Our target is a bacterial GIY-YIG nuclease family protein, possibly just one domain of it: MKRPVIYILSNERNTVLYIGVTSNLIQRVYQHKHKTIRGFSAKYNLTKLVYFETFDDMDNAITREKRLKQWHRRWQERLIGEMNPDWRDLYFDII

Our starting binder is an antibody Fv: VH: QITLKESGPTLVKPTQTLTLTCTFSGFSFSTGLIAISWIRQPPGKALEWLASIDPDDRTSNNPSLKSRLTVTKDTSKNQVVLTMTNMDPVDTATYYCARTDPLTASHDAFDVWGQGTLVTVSS VL: DIQMTQSPSSLSTSVGDRVTITCRASQGIYSALAWYQQKPGKAPKLLIYAASKLQSGVASRFSGSGSGTDFTFTISSLQPEDVATYFCQQYLSNQRTFGQGTKLEIK

Computed backbone of the complex, before any changes:
């Protein structure tokens, strides 16, 4: 069953982040990796999945995403570090 | 057990500067995503958010009051301090400190509150 | 800023009755809404977060629903200890705003 998920992508050097929400994490990250999605993530080559968080419903996922986008970068880095201290590409753990 | 407690003067004269201290225990404020906020409630009126501070000394202030408010912390004493200048009788309220922990299920809601302290501003 | 309008301002009802309180946001806030209980002379207590999620340790007779701009708080069966003021609060923006509160009393 597909569940609402927020996710964070980075470039290889972890200097630029993208925060998104989807109901199909594997497909969405695949699309980012293969540049089939126009926009910010394609422009800055943001293809490494560094964080994700699942939800029971889409409104809660969107609420979380909106709050995360207001965070200062250091807070986003701390959130990532709680789940993924080594900033590994988590895509290969979920496929 | 997480606790927060407000302390400071209960009576202040108009134009004076109010200094309130929030002393907390039961969690770390040196790292992480926890924020401490100041919120006030005039007698019989709605709660009003005043200011917030995080472990990195990043602050946000209510725009309607921002020039009057300073929030600082002393992590060695587990304290957050609100300073509010030029007090006026309309600032009479119960003042609370409260925390948010975005890593918990409650997200950005205020999950723990202090008991509050009534500050009366009168001549 | 995001204004929160709460209704009713006061309510008097009997033990065992169902209580309903509403809260309206001046703009869409998704589910970024909390409900608090404040007993006389006491600190506020978080009951509901994310519009509908019950805080740990809170009785199951309390519930919340809604999203966007219109939200509802319900006590399924009023108990004597539920006499309090209840208020909503949005946390979509850093500038948190609160409803004016609903004073709940027992007849």
């Amino acid at each position: 069953m597909k569940r609402p998920v927020i996710y964070i992508l980075s470039n290889e050097r972890n200097t630029v982040l993208y925060i998104g929400v989807t109901s199909n994490l594997i497909q969405r990250v695949y699309q980012h990796k293969h540049k089939t999605i126009r926009g910010f993530s394609a422009k800055y080559n943001l293809t490494k999945l560094v964080y994700f968080e699942t939800f029971d419903d889409m409104d809660n996922a969107i609420t979380r995403e909106k709050r995360l986008k207001q965070w200062h970068r250091r807070w986003q880095e701390r959130l990532i570090g709680e789940m993924n201290p080594d900033w590994r590409d988590l895509y290969f753990d979920i496929i | 057990q997480i606790t927060l407690k407000e302390s400071g003067p209960t009576l202040v004269k108009p134009t004076q500067t109010l200094t309130l201290t929030c002393t907390f225990s039961g969690f770390s404020f040196s790292t992480g995503l926890i924020a401490i906020s100041w919120i006030r409630q005039p007698p019989g009126k709605a709660l009003e958010w005043l200011a917030s501070i995080d472990p990195d000394d990043r602050t946000s202030n209510n725009p309607s009051l921002k020039s009057r408010l300073t929030v600082t912390k002393d992590t060695s004493k587990n304290q957050v301090v609100l300073t509010m200048t030029n007090m006026d009788p309309v600032d009479t309220a119960t003042y609370y400190c409260a925390r948010t922990d975005p890593l918990t299920a409650s997200h950005d809601a205020f999950d723990v509150w202090g008991q509050g302290t009534l500050v009366t501003v009168s001549s | 800023d995001i204004q929160m309008t709460q209704s009713p301002s006061s309510l008097s009802t009997s033990v065992g009755d169902r209580v309903t309180i509403t809260c309206r946001a001046s703009q869409g806030i998704y589910s970024a809404l909390a409900w608090y209980q404040q007993k006389p002379g006491k600190a506020p207590k978080l009951l509901i977060y994310a519009a509908s999620k019950l805080q740990s340790g809170v009785a199951s007779r309390f519930s919340g629903s809604g999203s966007g701009t219109d939200f509802t708080f319900t006590i399924s069966s009023l108990q004597p200890e539920d006499v309090a003021t209840y208020f909503c609060q949005q946390y979509l923006s850093n500038q948190r705003t609160f409803g004016q509160g609903t004073k709940l009393e027992i007849k």

The site is mostly helical. The light chain meets the stretch from D59 to Q70, while the heavy chain covers W71, W75 and L79, a hydrophobic patch bordered by arginines. Binder residues always carry the label heavy or light, and all others belong to the target. Numbering runs sequentially along each chain. Every structure and outcome here is a computed guess, presumably reasonable, and none is a measurement.

We begin with heavy P102H and heavy L103K. The proline rests against W71, its backbone hydrogen-bonded to R64, and the leucine touches E82. On this prediction, the pair would make binding stronger. The histidine keeps both contacts and adds W75, while the lysine stays against E82. A ring that reaches both tryptophans may help, as may a positive charge beside a glutamate. We carry both changes forward as the running best.

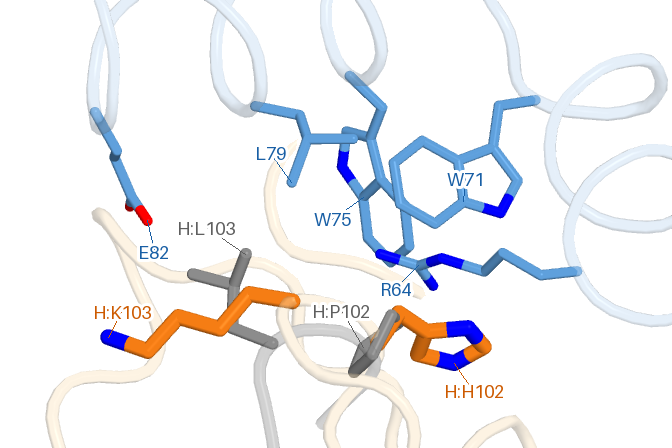
Heavy P102H and L103K near target R64, W71, W75 and E82, with old side chains gray, new ones orange and target residues blue. Here and below, any dashes link polar atoms that lie close in one sampled model; the text counts only contacts that most of the models share.

Next come heavy D54L, T104S and H107Y. The aspartate hydrogen-bonds to H72 and touches W75, the threonine has no regular partner, and the histidine leans on R64. Following these changes, the complex is predicted to be far less stable. The leucine keeps only W75, the serine stays free, and the tyrosine meets F55 instead. Heavy D56 also loses its bonds to W75 and R78, so a disrupted polar network is a plausible cause.

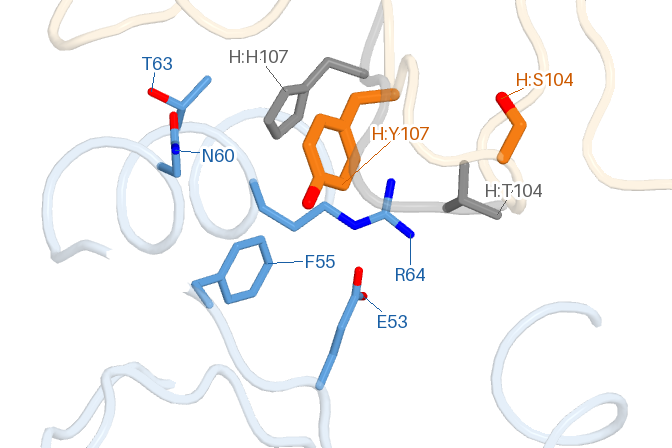
Heavy H107Y and T104S with target F55, N60 and R64.

Now take heavy R58N with light Y30G. The arginine lies against H72, and the tyrosine covers I62 and K66. Compared with the running best, this mutant produces much looser binding in the model. The asparagine still reaches H72, but the glycine only grazes T63. The lost tyrosine surface probably costs more than light S31 recovers through new hydrogen bonds to N60 and T63.

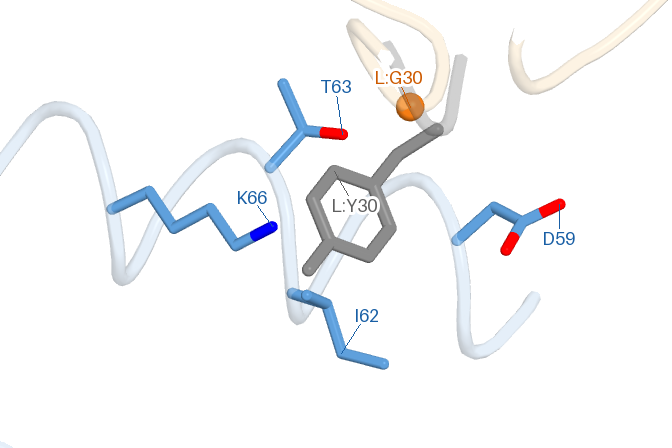
Light Y30G with target D59, I62, T63 and K66.

Heavy D54V and light A32V replace the aspartate beside H72 and W75 and an alanine that brushes T63. Under these changes, the interface is expected to weaken. Light V32 gains contact with T63 and R67, but heavy V54, though still against W75, cannot hydrogen-bond to H72. Other bonds to W75, T63 and D59 disappear too, which may outweigh the added packing.

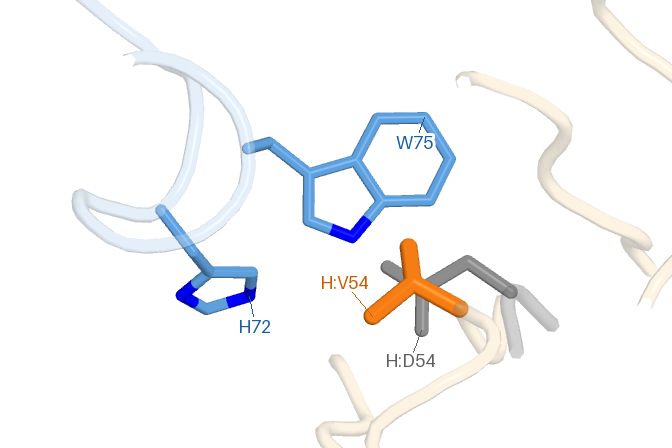
Heavy D54V with target H72 and W75.

Consider heavy G32T and D54N with light S93T. The glycine backbone bonds to R78, the aspartate engages H72 and W75, and the serine skims R67. On this prediction, the trio would make binding far weaker. The model cannot place the antibody reliably, so we have no new contacts to explain why.

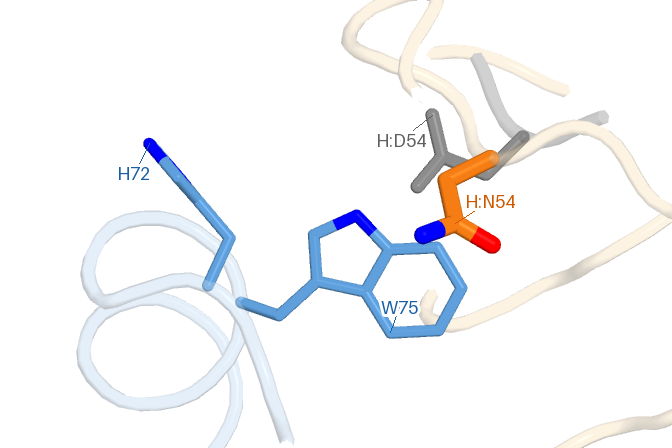
Heavy D54N beside target H72 and W75.

Light Y91E and R96Y both sit near R67. The old tyrosine lightly touches it and T63, and the arginine brings a like charge close. Following the changes, the modelled complex is less stable. The glutamate bonds to R67 through its backbone, with no salt bridge, and the new tyrosine finds no lasting partner. Any relief from repulsion is perhaps offset by lost heavy-chain contacts with R64, W75 and R78.

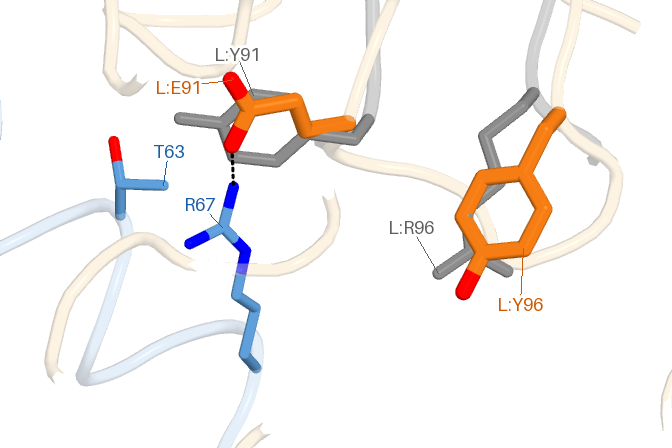
Light Y91E and R96Y with target T63 and R67.

Another mutant combines heavy D108W and light L92R. The aspartate forms a salt bridge with R67, while the leucine touches K66 and bonds to R67 through its backbone. Against the running best, predicted binding is far looser, and the antibody's position becomes uncertain. Removing an acid and adding a base beside K66 and R67 plausibly spoils the charge match.

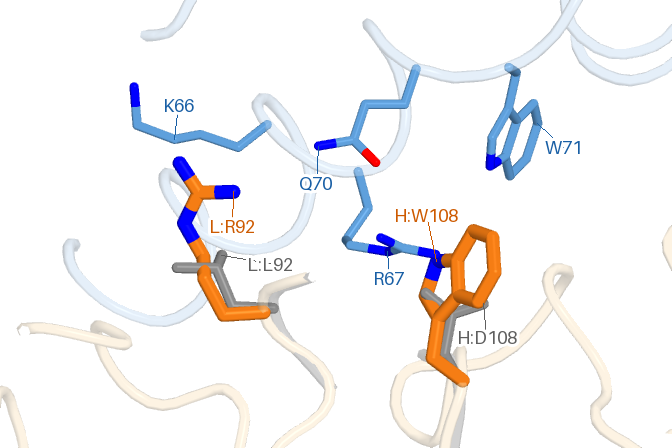
Heavy D108W and light L92R, overlaid on the earlier pose, with target K66, R67, Q70 and W71.

What about heavy H102K and H107K? The first histidine contacts R64 and both tryptophans, and the second rests on R64. With two lysines, the interface is expected to become weaker. Heavy K102 preserves those contacts but puts its charge near R67, and heavy K107 has no stable partner. Repulsion from this basic surface is a likely contributor.

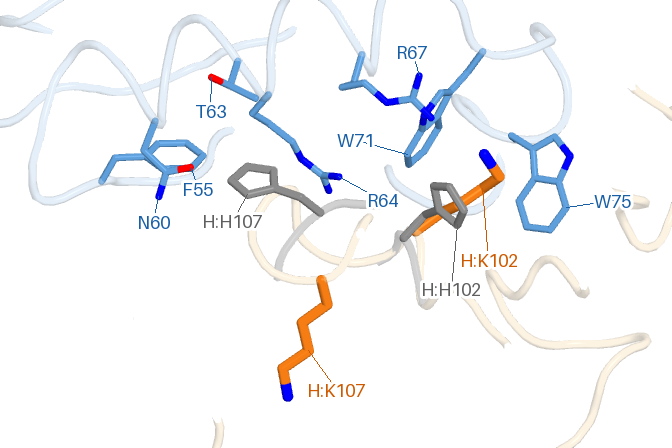
Heavy H102K and H107K with target R64, R67, W71 and W75.

Light Y91L and S93Q alter two residues that just brush R67, the tyrosine also skimming T63. On this prediction, they would make binding weaker. Both replacements remain at the fringe of R67, and the contacts do not explain the loss.

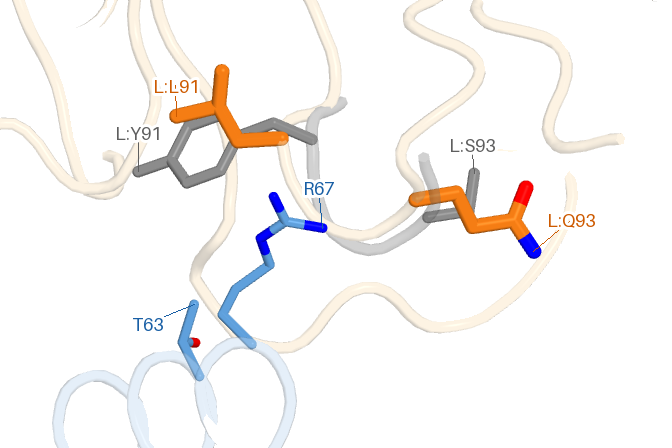
Light Y91L and S93Q with target T63 and R67.

We turn to heavy L33F with light Y30P and K53S. The leucine sits among W71, W75, R78 and L79, the tyrosine covers I62 and K66, and the lysine pairs with target D56. Following these changes, the computed complex is more stable. The phenylalanine keeps the leucine's partners and extends to E82. The proline lies against D59 and I62, neighboring light S31 gains hydrogen bonds to D59 and N60, and light S53 gives up the salt bridge. Fuller coverage of the hydrophobic patch or a better-seated light loop could be responsible. All three changes join the running best.

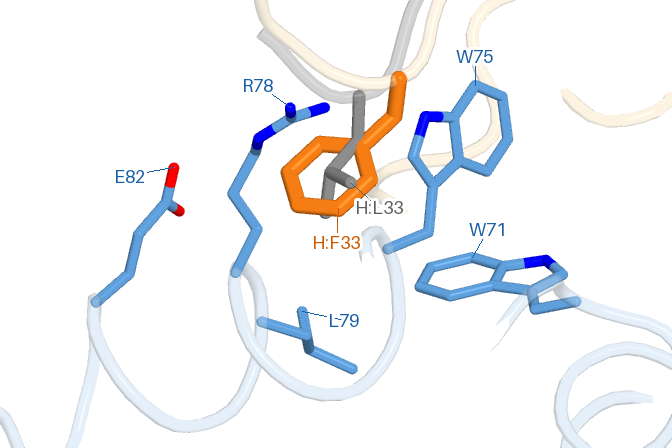
Heavy L33F among target W71, W75, R78, L79 and E82.

On that background we have heavy D56S and H102E with light A50W. The aspartate forms salt bridges with R74 and R78 and bonds to W75, the histidine touches both tryptophans, and the alanine grazes N60. Compared with the running best, this produces far looser predicted binding, with no dependable arrangement of the complex. Losing those salt bridges and ring contacts is a reasonable suspect, though the added bulk may also matter.

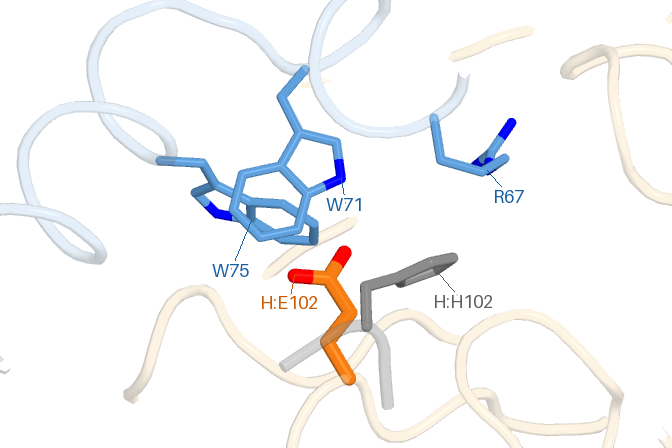
Heavy H102E, overlaid on the earlier pose, with target R67, W71 and W75.

Heavy F33N and D56Q replace the ring on the hydrophobic patch and that same partner of R74 and R78. Under these changes, the interface is predicted to become much weaker. No trustworthy placement emerges, but neutral amides would presumably supply neither the nonpolar surface nor the charge.

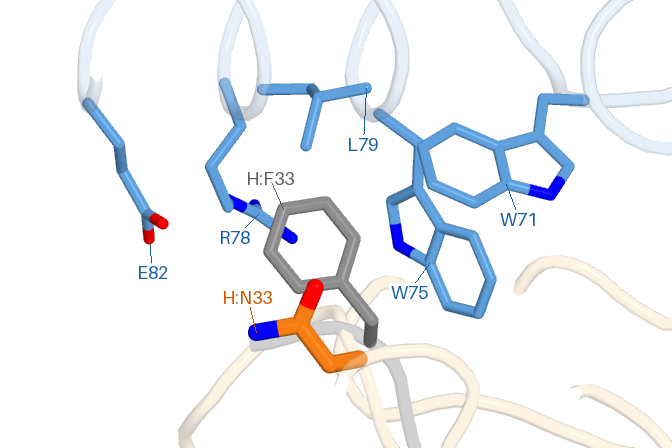
Heavy F33N, overlaid on the earlier pose, with target W71, W75, R78 and L79.

Now consider heavy D54E and D108N with light Y91W. Heavy D54 engages H72 and W75, while the other two only brush R67 in the current model. On this prediction, the changes would make binding far weaker. The geometry is too uncertain to assign a cause, but even chemically similar replacements can evidently be costly together.

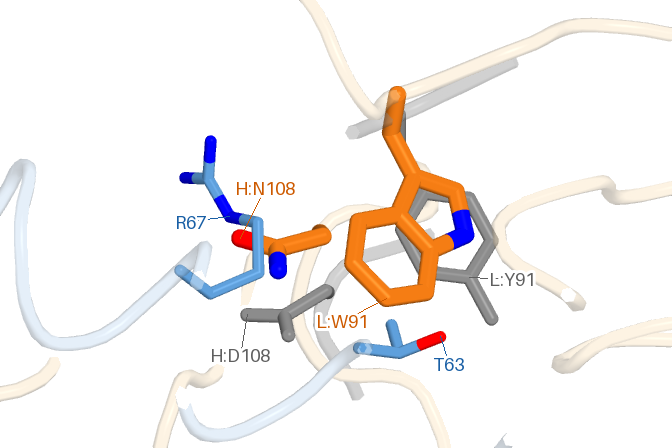
Heavy D108N and light Y91W, overlaid on the earlier pose, with target T63 and R67.

Then we have heavy R58Y and light L92I. The arginine touches H72, and the leucine touches K66 while its backbone bonds to R67 and Q70. Following these changes, the complex is predicted to be more stable. The tyrosine stays against H72, the isoleucine keeps the leucine's contacts and adds T63, and heavy D108 settles against R67. Closer packing may help, as may shedding a positive charge near a basic surface. Both changes are kept.

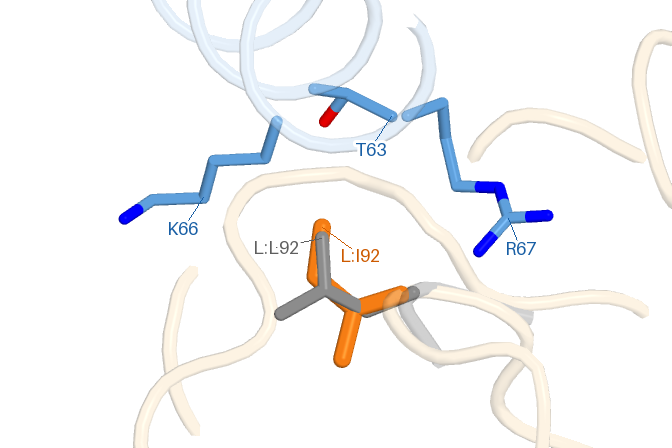
Light L92I with target T63, K66 and R67.

Take heavy D108G with light I92L and R96Y. The aspartate pairs with R67, the isoleucine lies against T63 and K66, and the arginine sits near R67. Relative to the running best, this mutant produces much looser computed binding, and the model cannot settle on a placement. Earlier designs with light L92 or light Y96 could be placed, so the missing salt bridge is the likeliest cause.

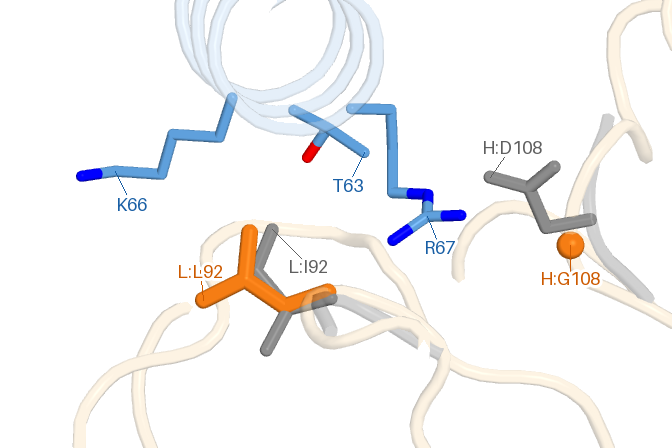
Light I92L and heavy D108G, overlaid on the earlier pose, with target T63, K66 and R67.

The overall best therefore carries heavy L33F, R58Y, P102H and L103K with light Y30P, K53S and L92I, and it is predicted to bind far more strongly than the start. Here is its sequence: VH: QITLKESGPTLVKPTQTLTLTCTFSGFSFSTGFIAISWIRQPPGKALEWLASIDPDDYTSNNPSLKSRLTVTKDTSKNQVVLTMTNMDPVDTATYYCARTDHKTASHDAFDVWGQGTLVTVSS VL: DIQMTQSPSSLSTSVGDRVTITCRASQGIPSALAWYQQKPGKAPKLLIYAASSLQSGVASRFSGSGSGTDFTFTISSLQPEDVATYFCQQYISNQRTFGQGTKLEIK

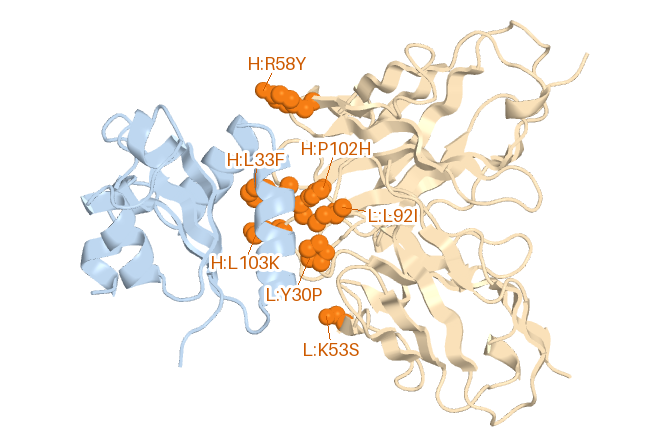
The whole final complex, with the target pale blue, the binder pale orange and side chains that differ from the start as orange spheres.

So what does this target want? Since the changes come in groups, individual preferences remain inferences. The predictions favor rings against W71 and W75, supplied by heavy F33 and heavy H102, with heavy Y58 beside H72. They favor complementary charges: heavy D56 facing R74 and R78, heavy D108 facing R67, and heavy K103, which forms a salt bridge with E82 in the final model. They also favor keeping heavy D54 bonded to H72, since every mutant replacing it fares worse. On the other side, they favor compact nonpolar residues, light P30 and light I92, along the helix from D59 to K66, supported by hydrogen bonds from light S31. What they discourage is replacing those three heavy-chain aspartates, stripping nonpolar surface from heavy position 33 or light position 30, and adding positive charge near R64, K66 and R67.